User: How can a nanobody grip a site where greasy side chains lie among charged ones, so that covering the first means accommodating the second? The target is glucosamine-6-phosphate isomerase.

Target sequence: MAMNFKIFDSKGIAAKFAADLVRKQMNNNPTSIIAFAMNDEQDFFYRALQEDVAKNPVDASQIHIFDYDNNESSFKQIGVVKEQFHKADKNGNLKDDVKKVKTKENKGKLTMLVSTFNPDGSIGYREIDADDDKGLLTAREVIVLVTGPEKAKAVNRLYETSETQTNFEAANLKAHRMVTVILDHDAAQGLPADIREYYRSLFS

Starting nanobody: EVQLVESGGGLVQPGRSLTLSCAASGFTIDDYEMGWYRQAPGKQRELVAAIFGDFTGAADSVKGRFTISRDNAKNSIYLQMNSLRPEDTALYYCAARDFKTNEFYWGQGTQVTVSS

Folding the sequences together gives this model.
Amino acid sequence: MAMNFKIFDSKGIAAKFAADLVRKQMNNNPTSIIAFAMNDEQDFFYRALQEDVAKNPVDASQIHIFDYDNNESSFKQIGVVKEQFHKADKNGNLKDDVKKVKTKENKGKLTMLVSTFNPDGSIGYREIDADDDKGLLTAREVIVLVTGPEKAKAVNRLYETSETQTNFEAANLKAHRMVTVILDHDAAQGLPADIREYYRSLFS
Amino acid sequence: EVQLVESGGGLVQPGRSLTLSCAASGFTIDDYEMGWYRQAPGKQRELVAAIFGDFTGAADSVKGRFTISRDNAKNSIYLQMNSLRPEDTALYYCAARDFKTNEFYWGQGTQVTVSS
């Protein structure tokens, strides 16, 4: 089954769109537990998120953040207090950590993973052949921001991979029910031309 | 029961303006990627303009002439079409794209005919 791709003309617009989806999630589900592992996408993404929330404030008082990017200042700027911010360790266990912040409202369930995949096809800070025993892909919804020409081969591998293949981490994304892949023009060159035109955004 | 109802089409002379409206019910338009599409006889349907939150855009063929806008209080989108040309003659559709599922909801279309 085709993944939900969205293709933008530039890295900047792609990051703004990804950030707006996250802001809407926080606004629509004020008890969200969200994990962030943006790696090389973090500069454009966090700036866009700060700008979007400044323009469209959200009530972050019940949000919990698990951050692999070590970017506490960005979340402080959008109203996440220290008790709701959790530094995530790539060697730790996200499933266990999410349970520790359980309330009646959030039910100890990871609501959203916001990440990228790397030129080798690994997700966030994971190894290419990692299994998902740390719970990242248990998130109800996954957003991946993937920009730059060095990502195009990984995007091609993701598109070409069947969900029945088990030796490639991107197959886990294809098995997930709710994945949005947000691409800039350069990363999207890994997709066939007709697919690029189908998912192309007019937003600028 | 999602519904999209277009209005405002008609016959206009070249160089004139026309405003299309699309009233939505059954969902909140600010949560969807809303768009105007058009299909001329014998041609493929094409995206003309789109709006999602603060993001707007228009196809190159109409950029500078057509502007999409939104009124959340009326749960409606609009297409302001200026400097109309005979090649803009088409059936114009309002559409909503559910971003998470990639499903489209379509209106019935409103005809715009640009002729002397």

Model: The starting nanobody sets its CDR2 and CDR3 phenylalanines against the target's Phe17, Leu21 and Phe203, and forms salt bridges with the target's Lys6, Lys55 and Glu141. Numbering is sequential along each chain, without an antibody scheme. All structures and outcomes here are computed, not measured.

User: What does leucine in place of the binder's Ala59 do?

Model: It is computed to be about neutral, so the parent sequence, the best so far, stays. Either side chain at this CDR2 position only grazes the target's Leu202.

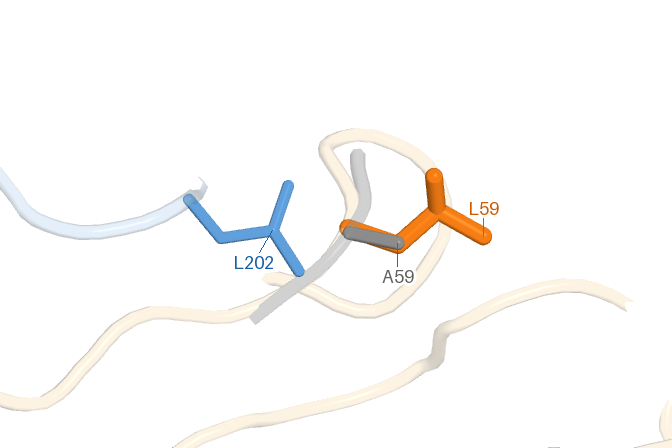
Leucine (orange) in place of Ala59 (gray), with the target's Leu202 (blue). The close-ups each come from a single predicted structure, whose polar contacts are dashed; the discussion ignores those that don't recur across predictions.

User: And asparagine in place of Phe55, with lysine in place of Arg97?

Model: This candidate outperforms in silico and becomes the parent sequence. In CDR2, Asn55 keeps contact with the target's Lys16 but gives up Phe17, Asp20 and Phe203. In CDR3, Arg97 sits near the target's positive Lys6, whereas Lys97 hydrogen-bonds to the target's Arg200 backbone. The nanobody shifts, and its Glu33 gains a hydrogen bond to the target's Leu202 backbone. Reduced repulsion may help, but neither mutation is tested alone.

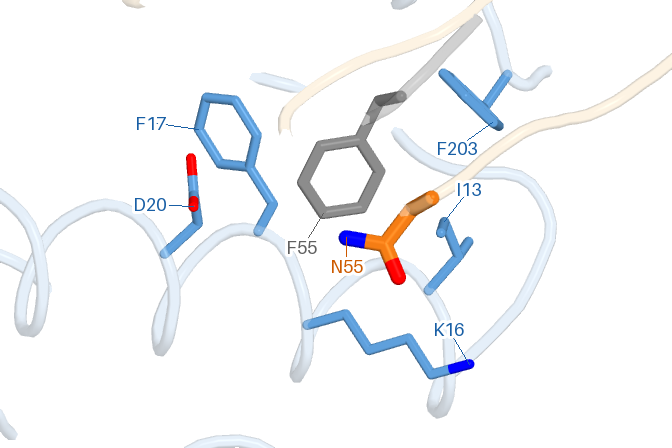
Asparagine in place of Phe55, with the target's Lys16, Phe17 and Phe203.

User: What about threonine in place of Asn55, glutamate in place of Gly57 and valine in place of Asn102?

Model: The trio is computed to be favorable and is carried forward. Thr55 still rests on the target's Lys16. In CDR2, Glu57 lies against the target's Phe203, which glycine hardly reaches, though it nears the target's negative Asp9. In CDR3, Val102 loses a hydrogen bond but stays against the target's Tyr198 and Tyr199. Better nonpolar packing is a plausible shared cause.

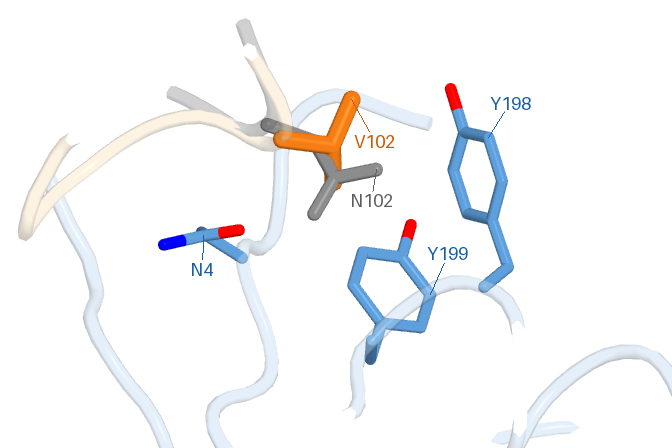
Valine in place of Asn102, with the target's Tyr198 and Tyr199.

User: Glycine in place of Asp30, with glutamine in place of Ala50?

Model: The pair underperforms badly in silico, with no reliable placement on the target. In the parent sequence, Asp30 of CDR1 pairs with the target's Lys24, and Ala50 of CDR2 touches the target's Leu202 and Phe203. A lost salt bridge or crowding could be responsible.

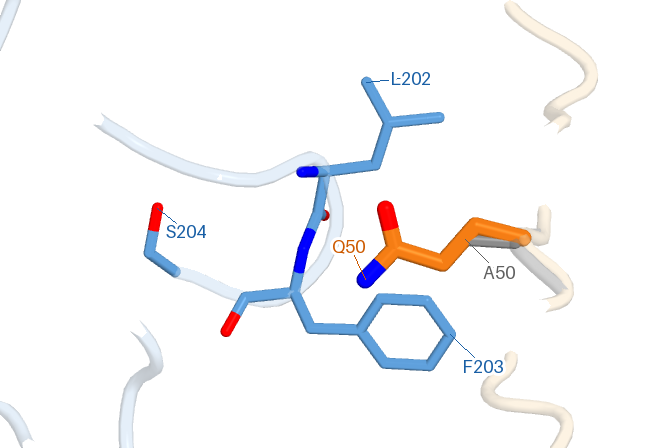
Glutamine in place of Ala50, overlaid on the parent pose, with the target's Leu202 and Phe203.

User: How does asparagine in place of Phe99 fare?

Model: It outperforms in silico and joins the parent sequence. This CDR3 residue still meets the target's Phe17 and Leu21, but no longer Lys24. The ring appears dispensable, although the contacts do not explain the gain.

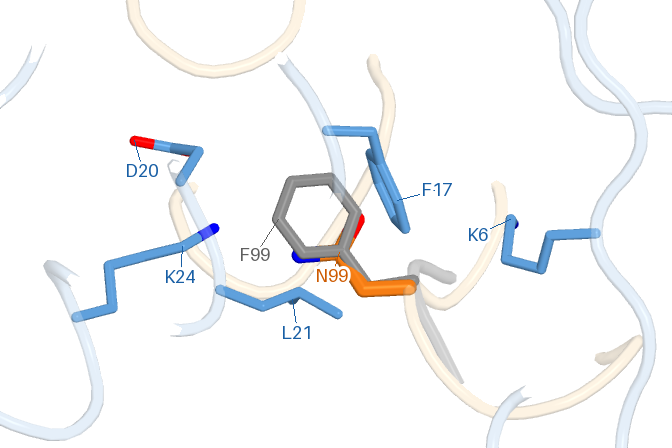
Asparagine in place of Phe99, with the target's Phe17, Leu21 and Lys24.

User: Proline in place of Lys100?

Model: That is computed to be strongly unfavorable. This CDR3 position keeps its backbone hydrogen bond to the target's Asn4, but loses the salt bridge to the target's Glu141 and contact with Leu21. Proline probably lacks the necessary reach and charge.

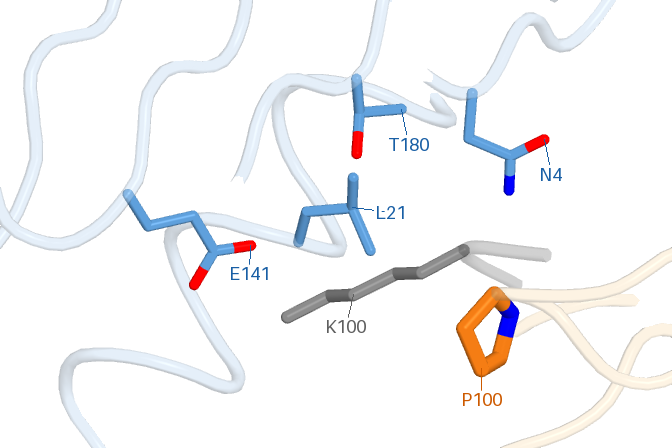
Proline in place of Lys100, with the target's Asn4, Leu21 and Glu141.

User: What happens with isoleucine in place of Gly35?

Model: It underperforms by a wide margin in silico. Gly35, in CDR1, just brushes the target's Leu202, and isoleucine yields no dependable complex, suggesting too little room for a branched side chain.

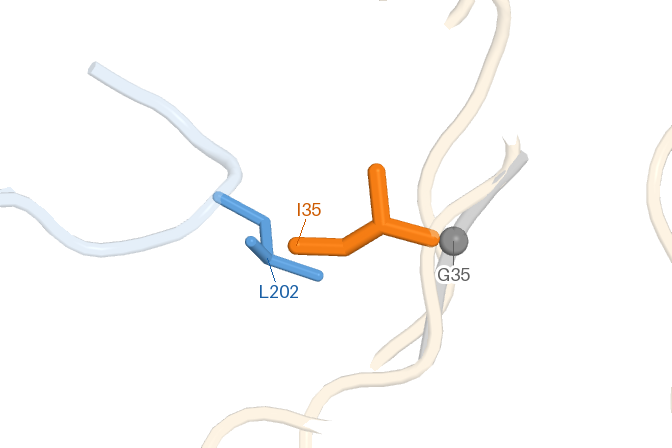
Isoleucine in place of Gly35, overlaid on the parent pose, with the target's Leu202.

User: And aspartate in place of Glu33?

Model: The mutation is computed to be highly unfavorable. Glu33, in CDR1, links the target's Lys6 and Leu202 backbone. Asp33 instead pairs with the target's Lys24, near negative Asp20, in a shifted pose. Being one carbon shorter, it presumably cannot span the original partners.

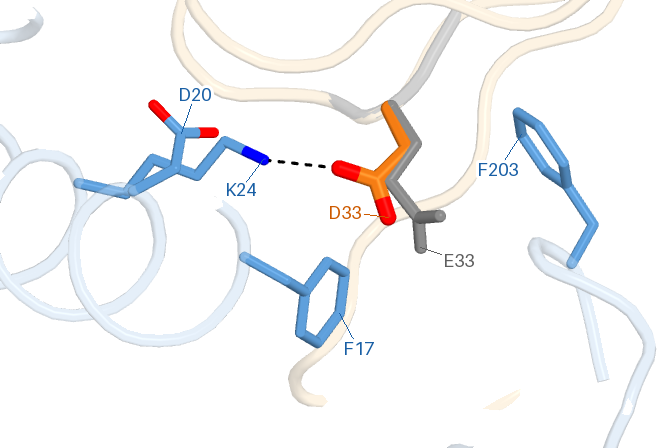
Aspartate in place of Glu33, with the parent overlaid on the new pose, beside the target's Asp20, Lys24 and Phe203.

User: Arginine in place of Glu33, tryptophan in place of Phe52 and tyrosine in place of Asn99?

Model: Together they underperform severely in silico, leaving the docking uncertain. Arginine reverses the charge facing the target's Lys6, and tryptophan may overfill the space that CDR2's Phe52 occupies among the target's Phe8, Ile13, Lys16, Phe17 and Phe203. Tyrosine adds bulk too, so blame cannot be assigned.

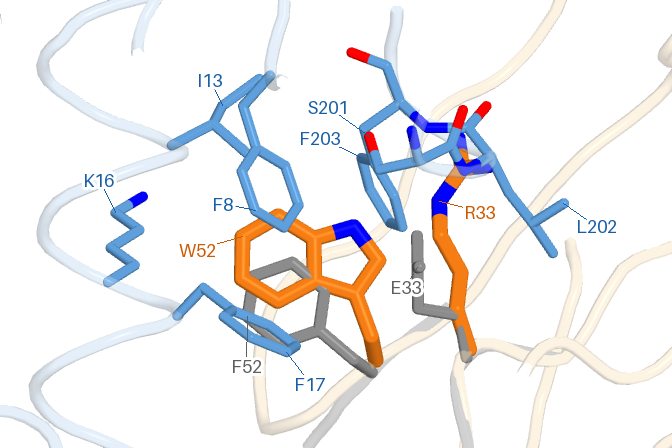
Tryptophan in place of Phe52 and arginine in place of Glu33, overlaid on the parent pose, with the target's Phe8, Phe17 and Phe203.

User: Histidine in place of Asn99, with isoleucine in place of Phe104?

Model: This candidate is computed to be very unfavorable. His99 gains a backbone hydrogen bond to the target's Lys6 but leaves Leu21, while Ile104, also in CDR3, loses the ring's contact with the target's Leu202. Either loss of packing might matter.

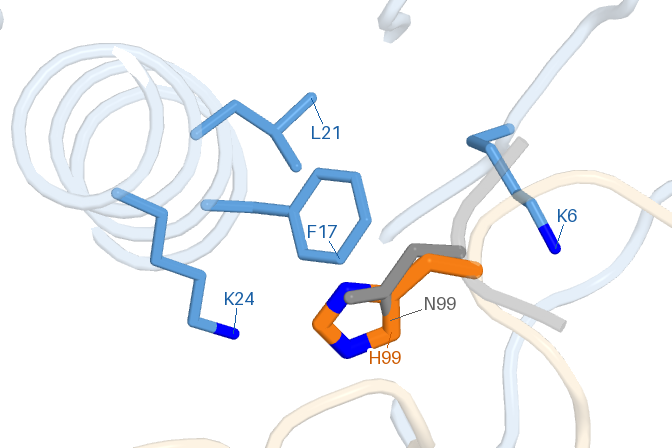
Histidine in place of Asn99, with the target's Lys6, Phe17 and Leu21.

User: What about glutamine in place of Glu57 and valine in place of Thr101?

Model: They underperform heavily in silico. Gln57 still meets the target's Phe203, and CDR3 position 101 remains peripheral. The binder's Phe52 loses the target's Phe8, but these small changes hardly explain the drop.

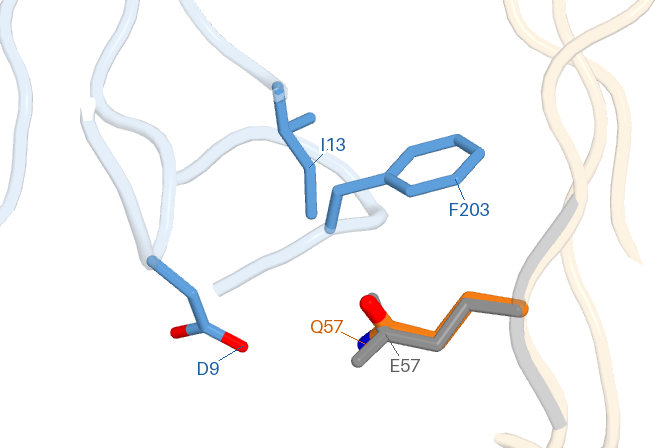
Glutamine in place of Glu57, with the target's Asp9, Ile13 and Phe203.

User: Glutamate in place of Asp98?

Model: It roughly ties in silico, and Asp98 stays. Both residues hydrogen-bond to the target's Lys6 through the CDR3 backbone, which likely makes side-chain length unimportant.

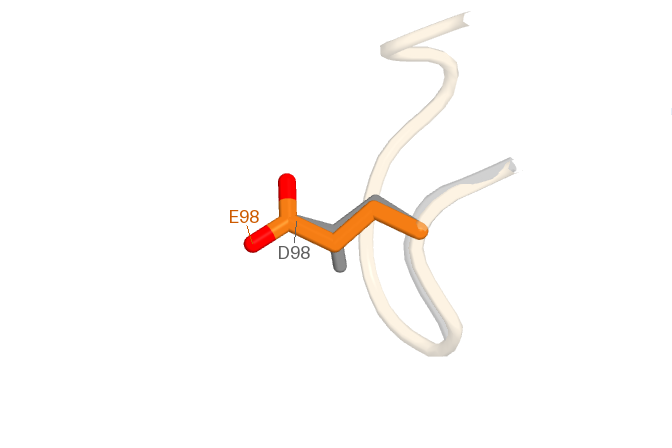
Glutamate in place of Asp98, with no target residue near enough to draw.

User: Isoleucine in place of Glu57?

Model: This is computed to be sharply unfavorable, and no trustworthy pose emerges. Glu57 lies against the target's Phe203 near Asp9, so removing its charge might seem helpful; the contacts leave the result unexplained.

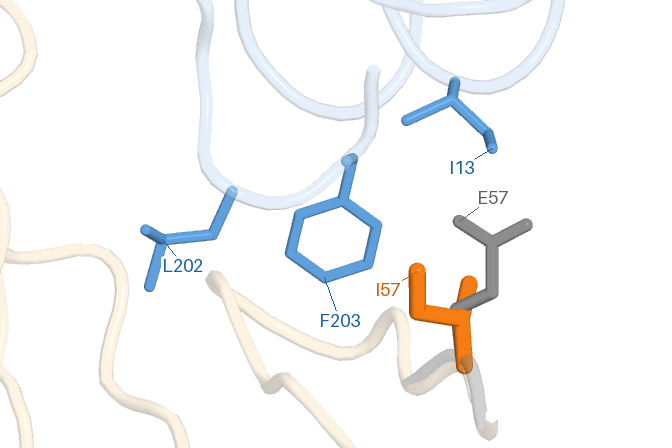
Isoleucine in place of Glu57, overlaid on the parent pose, with the target's Ile13 and Phe203.

User: Methionine in place of Glu57?

Model: It also underperforms greatly in silico, without a settled placement. Methionine is flexible and unbranched, so branching alone seems not to be the trouble.

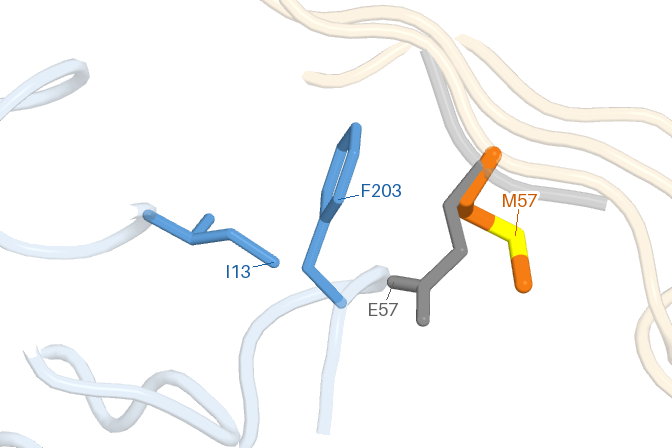
Methionine in place of Glu57, overlaid on the parent pose, with the target's Ile13 and Phe203.

User: Glutamine in place of Asp30, glutamate in place of Ala50 and leucine in place of Glu57?

Model: The combination is computed to be strongly unfavorable, with no credible complex. It removes Glu57 and puts a charge where Ala50 touches the target's Phe203, though any of the three could contribute.

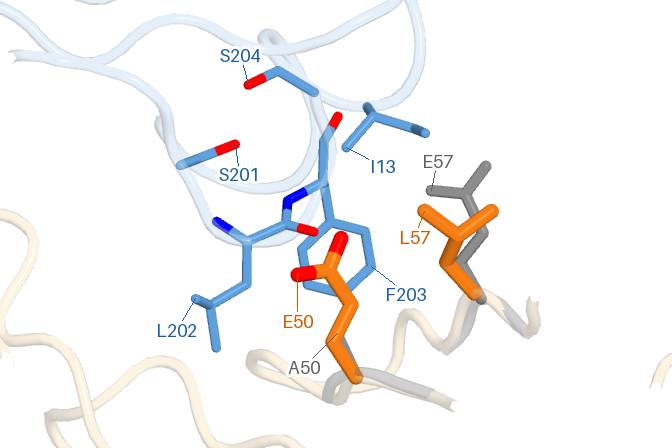
Glutamate in place of Ala50 and leucine in place of Glu57, overlaid on the parent pose, with the target's Leu202 and Phe203.

User: How about leucine in place of Gly53?

Model: In silico it underperforms drastically and cannot be placed with confidence. This CDR2 glycine skims the target's Asp20; leucine may crowd that surface or strain the loop.

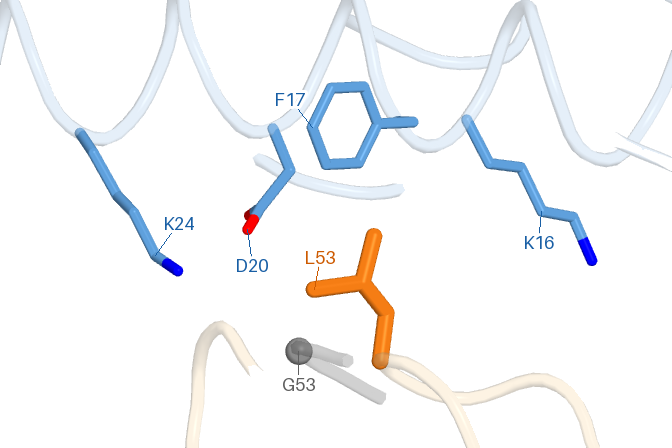
Leucine in place of Gly53, with the target's Lys16, Phe17 and Asp20.

User: Leucine in place of Asp30, with isoleucine in place of Val102?

Model: These are computed to be highly unfavorable together. Leu30 trades a backbone hydrogen bond to the target's Lys24 for contact with its Arg23 and Asn56, and Ile102 leaves the target's Tyr198 and Tyr199. The binder's Glu33 also loses its hydrogen bond to the target's Leu202, suggesting a wider disturbance.

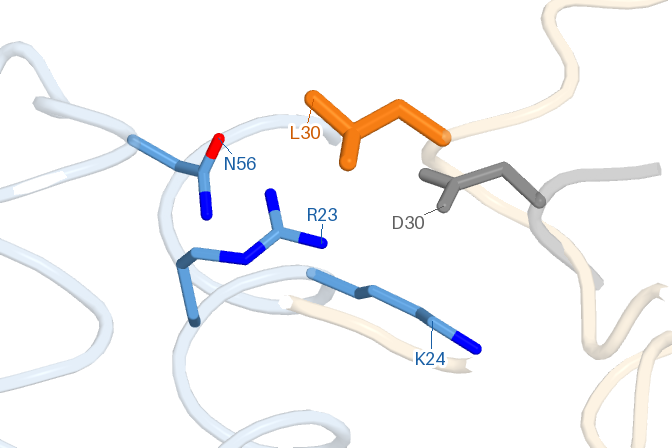
Leucine in place of Asp30, with the target's Arg23, Lys24 and Asn56.

User: Glutamine in place of Glu33?

Model: It underperforms steeply in silico, with no reliable pose. Glutamine keeps the length but cannot form the salt bridge with the target's Lys6. Alongside aspartate, this suggests that both charge and reach matter.

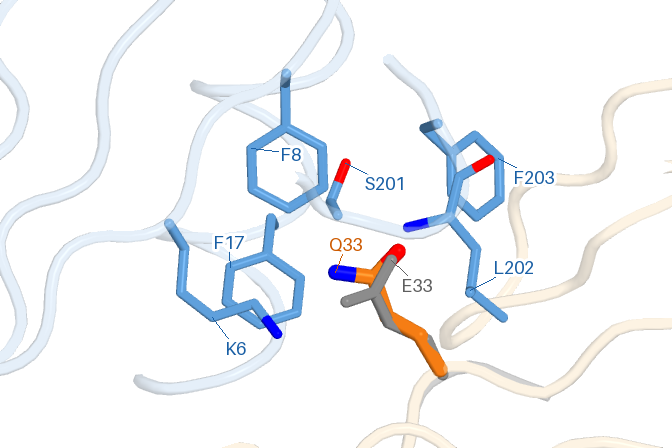
Glutamine in place of Glu33, overlaid on the parent pose, with the target's Lys6, Ser201 and Leu202.

User: Which design is best overall, and what does this target want?

Model: The candidate carrying Thr55, Glu57, Lys97, Asn99 and Val102 far outperforms the start in silico, with a confidently predicted interface.

Final sequence: EVQLVESGGGLVQPGRSLTLSCAASGFTIDDYEMGWYRQAPGKQRELVAAIFGDTTEAADSVKGRFTISRDNAKNSIYLQMNSLRPEDTALYYCAAKDNKTVEFYWGQGTQVTVSS

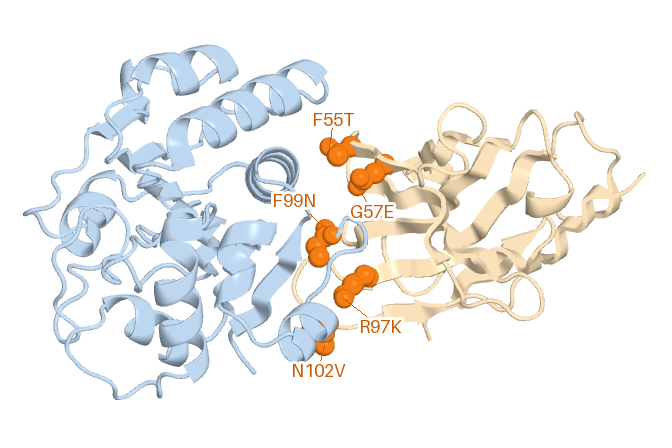
The final complex, with the target pale blue, the binder pale orange and mutated side chains as orange spheres.

The predictions favor a binder with long, charged side chains at positions 33 and 100: glutamate for the target's Lys6 and Leu202 backbone, and lysine for its Glu141. They also favor glutamate at binder position 57, for unclear reasons, and asparagine over phenylalanine at 99.

The binder's Phe52, Val102 and Phe104 cover the target's nonpolar patches in the model, supported by Thr55 and Lys97, though these positions are only tested in combinations. The predictions argue against bulk at the binder's Gly35, Gly53 and possibly Ala50, hydrophobic replacements for Glu57, proline at 100, and shortening or neutralizing Glu33.